# Editing a minibinder against an RNA 2',3'-cyclic phosphodiesterase

The target is an RNA 2',3'-cyclic phosphodiesterase from Bacteria candidate phyla.

Target sequence: MARVFVAVPISSELQKEILGWEGGFQKLPVRWLSGKNLHITLVPPWEERDPNEVARLLENLRGTLPQFSFLLEHVAYGPNSREPRLIWAEGKSPQSIIELKTAIEECLALPIDEKPFRLHLTLARFRPETFSSFPIKKLDERVMWEEYVTSFVLVESHLSPQGADYEVLYEVKL

Starting minibinder: MSRKLSAAEIREYAEERKISYYISAIRAIAAETFLGQIDDEKLLHILQGMPLSELEALYKALRQ

Structure prediction before any mutation:
Amino acid sequence: MARVFVAVPISSELQKEILGWEGGFQKLPVRWLSGKNLHITLVPPWEERDPNEVARLLENLRGTLPQFSFLLEHVAYGPNSREPRLIWAEGKSPQSIIELKTAIEECLALPIDEKPFRLHLTLARFRPETFSSFPIKKLDERVMWEEYVTSFVLVESHLSPQGADYEVLYEVKL
Amino acid sequence: MSRKLSAAEIREYAEERKISYYISAIRAIAAETFLGQIDDEKLLHILQGMPLSELEALYKALRQ
Repeated sequence: MARVFVAVPISSELQKEILGWEGGFQKLPVRWLSGKNLHITLVPPWEERDPNEVARLLENLRGTLPQFSFLLEHVAYGPNSREPRLIWAEGKSPQSIIELKTAIEECLALPIDEKPFRLHLTLARFRPETFSSFPIKKLDERVMWEEYVTSFVLVESHLSPQGADYEVLYEVKL
Repeated sequence: MSRKLSAAEIREYAEERKISYYISAIRAIAAETFLGQIDDEKLLHILQGMPLSELEALYKALRQ
């Protein structure tokens, strides 16, 4: 069994821009994701018996869906105000990412997610109980992080006490 | 390259994938909703004993 998910990878150029922005927030006691681990989740993690078959199914989507851009406009704590445990960037969801997510769900015979897709990029994680001691309790930062999406990836997640270690198993070009 | 699966194997793997998807999603919702107060290991054990139809119904109820 492998713990896998499907995601849009983040370009090295955007990774560098994000990491540069994070330099202004070094005082926050959070675990910033490495640039290589930045991603937009399309299908959340599950335990997969045959990752190679998943890759083979996803290959059927190669070249069948449009490339597109997205824009992340806002950085805040999340997922909610009751128990913040992450820092994330959000933006408006382009129709093309919604269509890509649906196509992947159909391709893998997964249920179609009925809730509206929320475009978000997790930047950092932290233990919720440490939040009361943060020097900044409200994070409300404007950004203009644009990305051009040309592929999606099947990723294996290796969880450890130090965080997640992600391995790209397969890449499908749009 | 993986070998091609039979139609029966494809259906079995698809069902297993849905089950794992719902279990993972329910655990994530529970963690967010109960702010880490729920025993995740016990929850996982309960979910692993449930058929797909019950997992789907529970997932939909939690998303309300």

All structures and effects described here are computed, not measured by experiment.

## 1. Lys18→His + Tyr59→Lys

The mutant Lys18→His + Tyr59→Lys ranks worse than the starting design. Lys18, in the binder's first helix, rests against target Pro111, while Tyr59, in the third, only grazes target Asp113. The mutant cannot be placed reliably on the target, so neither edit can be singled out.

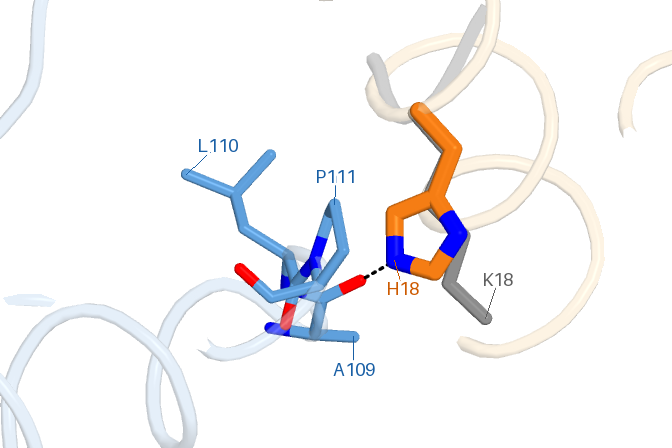
Lys18→His near target Ala109, Leu110 and Pro111, with the old side chain gray, the new one orange and target residues blue. The close-ups each come from a single predicted structure, whose polar contacts are dashed; the text follows the consensus of the predictions, so the two can differ.

## 2. Tyr22→Phe + Arg63→Lys

Tyr22→Phe + Arg63→Lys ranks about level with the starting design, which remains the working design. Phe22 still meets target Pro111, suggesting that the hydroxyl is dispensable. Near the binder's C-terminus, Lys63 stays against target Lys115 but gives up the arginine's backbone hydrogen bond there and its salt bridge to target Asp113. Binder Tyr13 also loses touch with target Asp50.

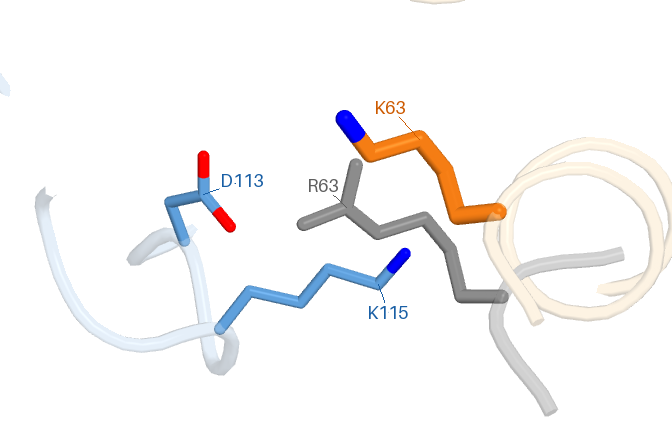
Arg63→Lys beside target Asp113 and Lys115.

## 3. Glu16→Arg + Arg63→Lys

With Glu16→Arg + Arg63→Lys, the ranking is essentially unchanged, and the edits are dropped. Reversing the charge at binder position 16 removes a salt bridge to target Arg49, and Lys63 again lacks the bridge to target Asp113. Neither ion pair seems essential here, perhaps because water competes well for surface charges.

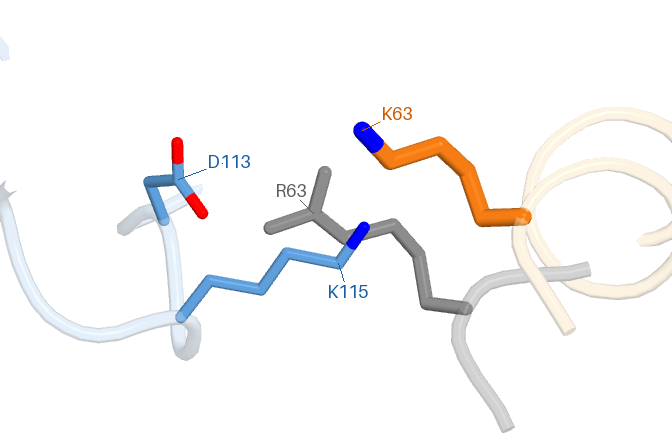
Arg63→Lys with target Asp113 and Lys115.

## 4. Arg63→Glu

Arg63→Glu comes out about even in the prediction and is not kept. Arginine pairs with target Asp113 while lying near the like charge of target Lys115; glutamate does the reverse. This loop offers either charge both an attraction and a repulsion, which may explain the tie.

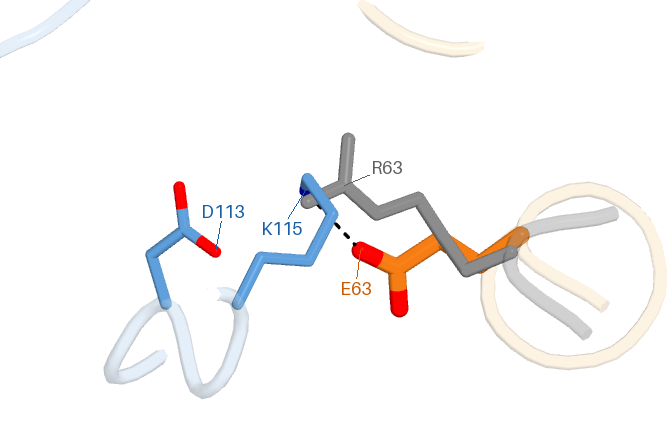
Arg63→Glu near target Asp113 and Lys115.

## 5. Lys18→Tyr + Tyr21→Ile

The mutant Lys18→Tyr + Tyr21→Ile is a poorer predicted binder, with no dependable bound structure. In the working design, Tyr21 spreads over a nonpolar patch of target Val43, Pro44, Leu110 and Pro111. A shorter, branched isoleucine probably covers it less well, although replacing Lys18 beside target Pro111 could also be responsible.

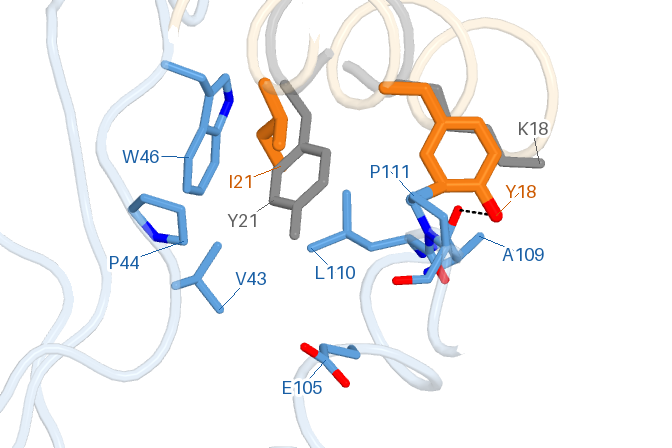
Lys18→Tyr + Tyr21→Ile near target Val43, Pro44, Leu110 and Pro111.

## 6. Tyr13→Gln + Ser24→Val

Tyr13→Gln + Ser24→Val ranks better and becomes the working design. Both sites are in the binder's first helix. Tyr13 lies against target Arg49 and Asp50, whereas Gln13 hydrogen-bonds to Asp50. Ser24 only brushes target Pro45 and Trp46, whereas Val24 settles against Pro45. Each new side chain suits its neighbor, polar with polar and nonpolar with nonpolar, but their contributions cannot be separated.

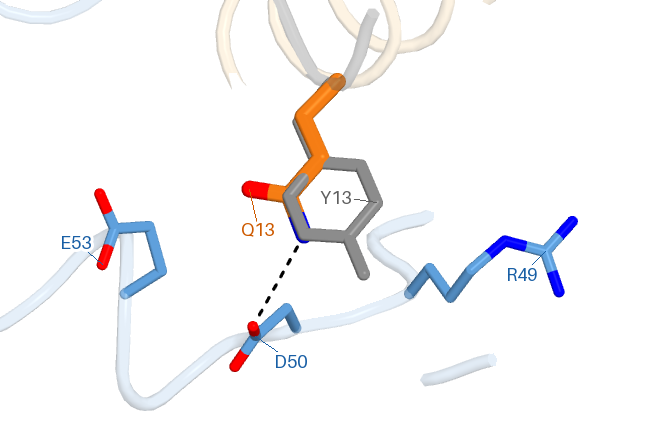
Tyr13→Gln near target Arg49, Asp50 and Glu53.

## 7. Glu16→Asp + Arg17→Asn

Glu16→Asp + Arg17→Asn comes out far behind in the prediction, and its position on the target is uncertain. Binder Arg17 lies along target Trp46 and Leu110, forms a salt bridge with Glu48 and hydrogen-bonds to the backbone of Leu108. Asparagine lacks both the length and the charge for this. Shortening binder Glu16, the partner of target Arg49, may add to the loss, but mutant 3 tolerates losing that bridge.

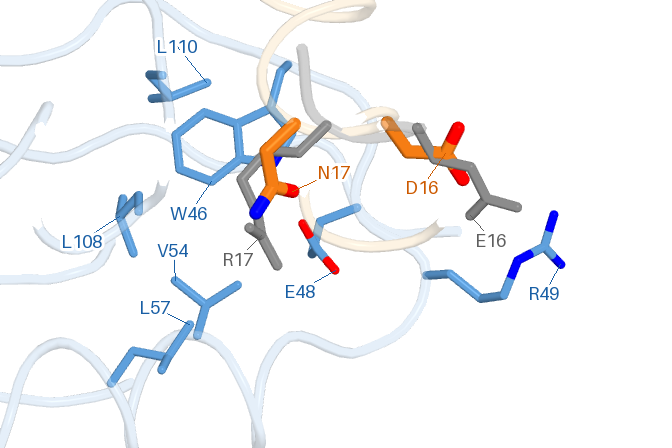
Glu16→Asp + Arg17→Asn laid onto the working design's pose, near target Trp46, Glu48, Arg49, Leu108 and Leu110.

## 8. Leu5→Arg + Lys18→Pro

The pair Leu5→Arg + Lys18→Pro ranks much lower than the working design. Leu5, in the binder's N-terminal loop, touches target Glu53, and Lys18 touches target Pro111. No trustworthy complex emerges to show the new contacts. Proline cannot donate a backbone hydrogen bond and may distort the helix right beside binder Arg17, though it is not tested alone.

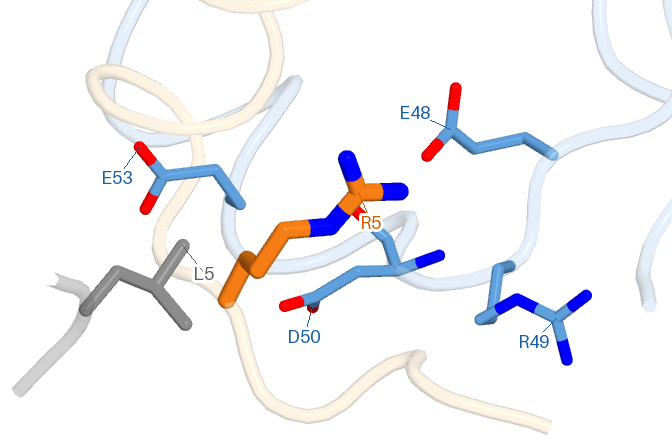
Leu5→Arg laid onto the working design's pose, near target Glu48, Arg49, Asp50 and Glu53.

## 9. Ser20→Asp + Leu35→Val

Ser20→Asp + Leu35→Val is a far poorer predicted binder and yields no reliable pose. Binder Ser20 sits against target Trp46 and hydrogen-bonds to the backbone of Glu47. Aspartate would bring a larger, negative group up to an aromatic ring and an acidic residue, a plausible mismatch. The other edit shortens a binder loop residue that touches target Glu83, and may also contribute.

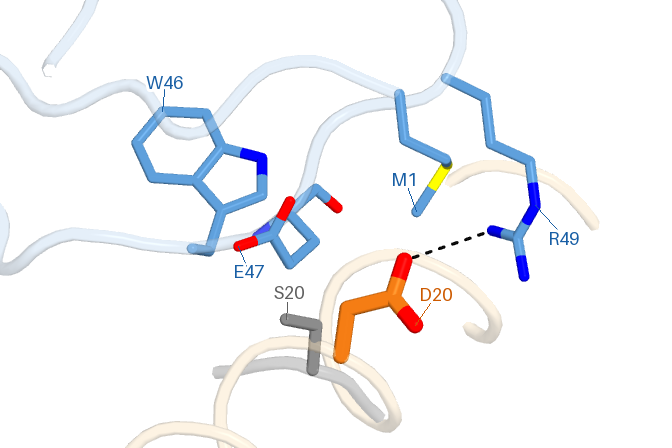
Ser20→Asp near target Trp46, Glu47 and Arg49.

## 10. Glu16→Thr + Arg63→Lys

The mutant Glu16→Thr + Arg63→Lys ranks worse. Thr16 scarcely reaches target Arg49, which pairs with binder Glu12 instead, and Lys63 only skims target Asp113, Glu114 and Lys115. Mutant 3 loses the same salt bridges with no evident cost, so their loss is an incomplete explanation. Threonine's weak preference for helices might matter.

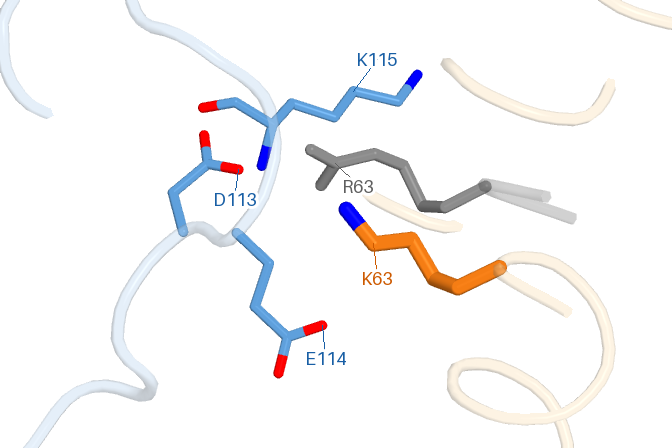
Arg63→Lys near target Asp113, Glu114 and Lys115.

## 11. Val24→Ile + Arg63→Ile

Val24→Ile + Arg63→Ile comes out behind in the prediction. Ile24 extends the valine's contact with target Pro45 to Arg3 and Trp46, but binder Gln13 loses its hydrogen bond to target Asp50. Ile63 still touches target Lys115 and can form no salt bridge. The extra bulk at 24 may shift the helix, or a nonpolar residue at 63 may suit the charged loop poorly.

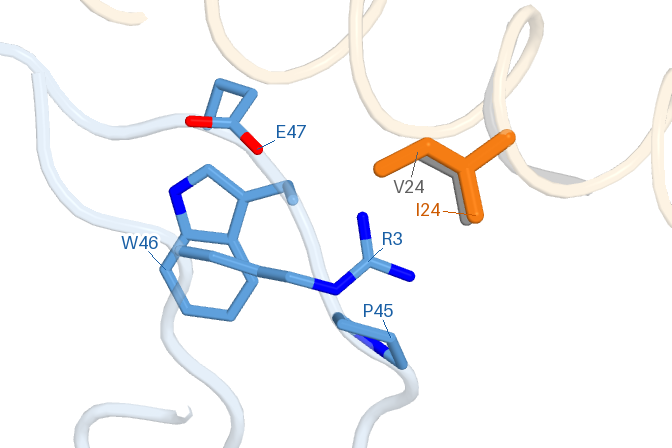
Val24→Ile near target Arg3, Pro45, Trp46 and Glu47.

## 12. Lys18→Arg + Ile46→Val

Lys18→Arg + Ile46→Val ranks higher and is adopted as the working design. Arg18 keeps the lysine's positive charge and contact with target Pro111, and also reaches target Ala109. Position 46, in the binder's second helix, has no lasting contact with the target before or after. Arginine's reach is the more visible explanation, but an effect of Val46 on the binder's fold cannot be excluded.

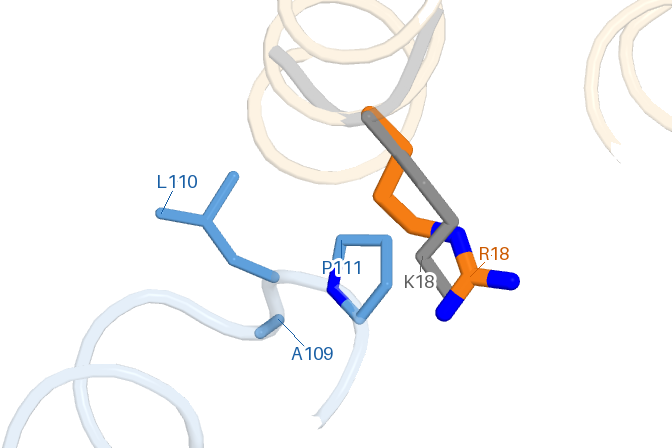
Lys18→Arg beside target Ala109, Leu110 and Pro111.

## 13. Ile10→Ala + Lys42→Ala

The mutant Ile10→Ala + Lys42→Ala ranks about the same and is set aside. These positions, in the binder's first and second helices, do not engage the target with either old or new side chains, consistent with the neutral result.

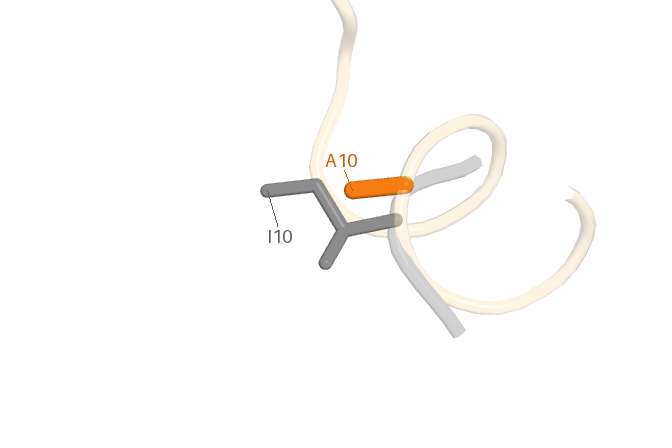
Ile10→Ala, with no target residue close enough to be drawn.

## 14. Ala25→Gly

Ala25→Gly is a better predicted binder and is carried forward as the working design. Neither residue at this site in the binder's first helix makes steady contact with the target, and glycine usually destabilizes helices. The contacts at this position do not explain the gain; a small adjustment in how the helix sits is one possibility.

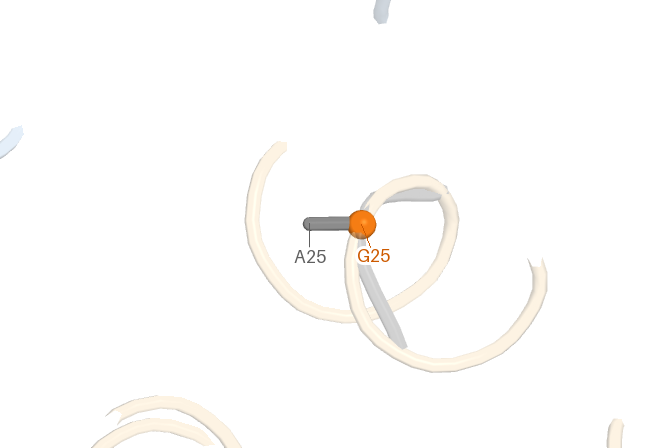
Ala25→Gly, with no target residue within drawing range.

## 15. Arg18→Leu + Tyr22→Leu

Arg18→Leu + Tyr22→Leu ranks lower. In the working design, Arg18 now hydrogen-bonds to the backbone of target Ala109. Leu18 touches target Pro111, but its side chain cannot make that bond, and Leu22 loses the tyrosine's contact with Pro111. Since Phe22 retains this contact in mutant 2, an aromatic ring probably suits the site, though either edit could cause the decline.

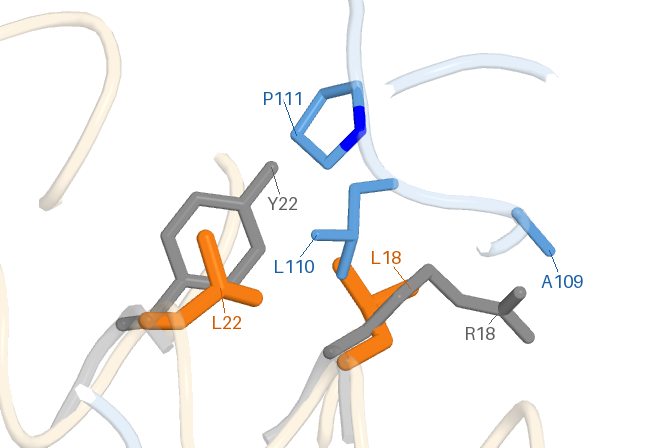
Arg18→Leu + Tyr22→Leu near target Ala109, Leu110 and Pro111.

## 16. Arg17→Trp

The single edit Arg17→Trp ranks far worse, leaving no credible bound arrangement. Tryptophan offers ample nonpolar surface for target Trp46 and Leu110, but it cannot form a salt bridge with target Glu48, and its rigid ring is unlikely to reproduce the bond to the Leu108 backbone. Bulk appears to be no substitute for arginine's polar tip.

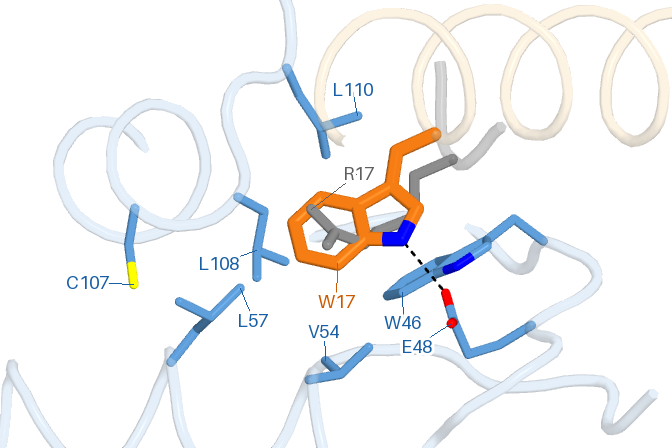
Arg17→Trp among target Trp46, Glu48, Leu108 and Leu110.

## 17. Ala8→Gly + Ala30→Val

Ala8→Gly + Ala30→Val makes no appreciable difference to the ranking, so the working design stands. Both sites lie in the binder's first helix and have no persistent target contact before or after. Unlike mutant 14, this glycine-bearing mutant brings no gain.

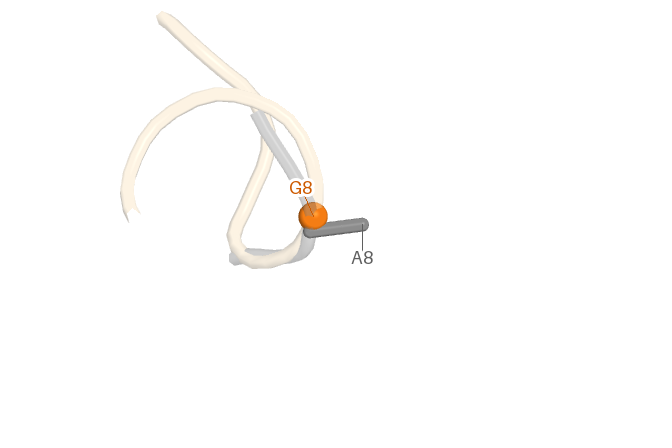
Ala8→Gly, with no target residue near enough to appear.

## 18. Arg17→Lys

Arg17→Lys comes out far behind in the prediction. Lysine preserves the contacts with target Trp46 and Leu110 and the salt bridge to Glu48, but not the hydrogen bond to the Leu108 backbone. Binder Gln13 also loses its bond to target Asp50, and binder Ser20 its contact with target Trp46. Charge alone is thus insufficient: arginine's broad guanidinium group probably holds the helix in place by engaging Glu48 and the backbone together.

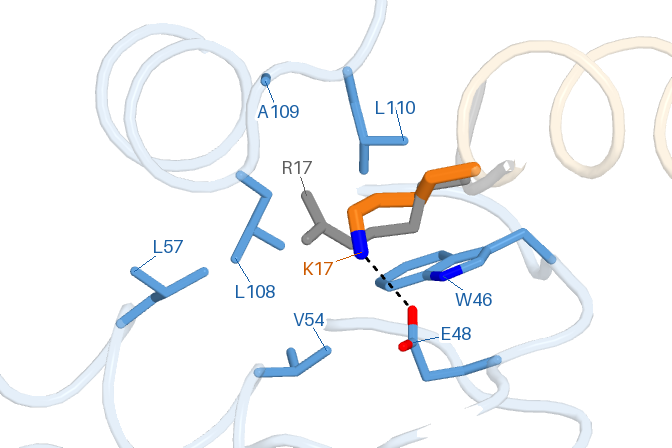
Arg17→Lys among target Trp46, Glu48, Leu108 and Leu110.

## What the target wants from a binder

The best design overall is mutant 14, which ranks far better than the start and has a confidently predicted interface. It carries Tyr13→Gln + Lys18→Arg + Ser24→Val + Ala25→Gly + Ile46→Val.

Final sequence: MSRKLSAAEIREQAEERRISYYIVGIRAIAAETFLGQIDDEKLLHVLQGMPLSELEALYKALRQ

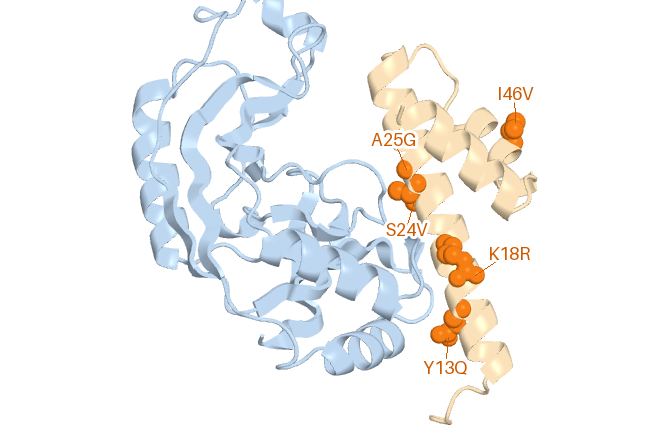
The final complex, with the target pale blue, the binder pale orange and side chains that differ from the start as orange spheres.

The predictions favor an interface carried by the binder's first helix, above all by Arg17, which joins target Trp46, Glu48, Leu110 and the Leu108 backbone. Around it, they favor a small hydrogen-bonding Ser20 against target Trp46 and Glu47, an aromatic Tyr21 over target Pro44, Leu110 and Pro111, and a ring at 22 beside Pro111. Gln13 bonds to target Asp50, the long, positive Arg18 reaches the target Ala109 backbone, and the compact Val24 covers target Pro45 and Trp46. Apart from Arg17, these preferences are inferred from paired edits. Gly25 helps on its own, for unclear reasons.

At the edges, binder Leu5 and Leu35 touch target Glu53 and Glu83, and binder Glu16, Glu32 and Arg63 pair with target Arg49, Arg85 and Asp113. Positions 16 and 63 each tolerate a charge reversal, although mutants with an uncharged residue at either rank lower.

The predictions argue most clearly against replacing Arg17, even with lysine. More tentatively, they disfavor proline within the first helix, an acid at 20, and aliphatic side chains in place of the rings at 21 and 22.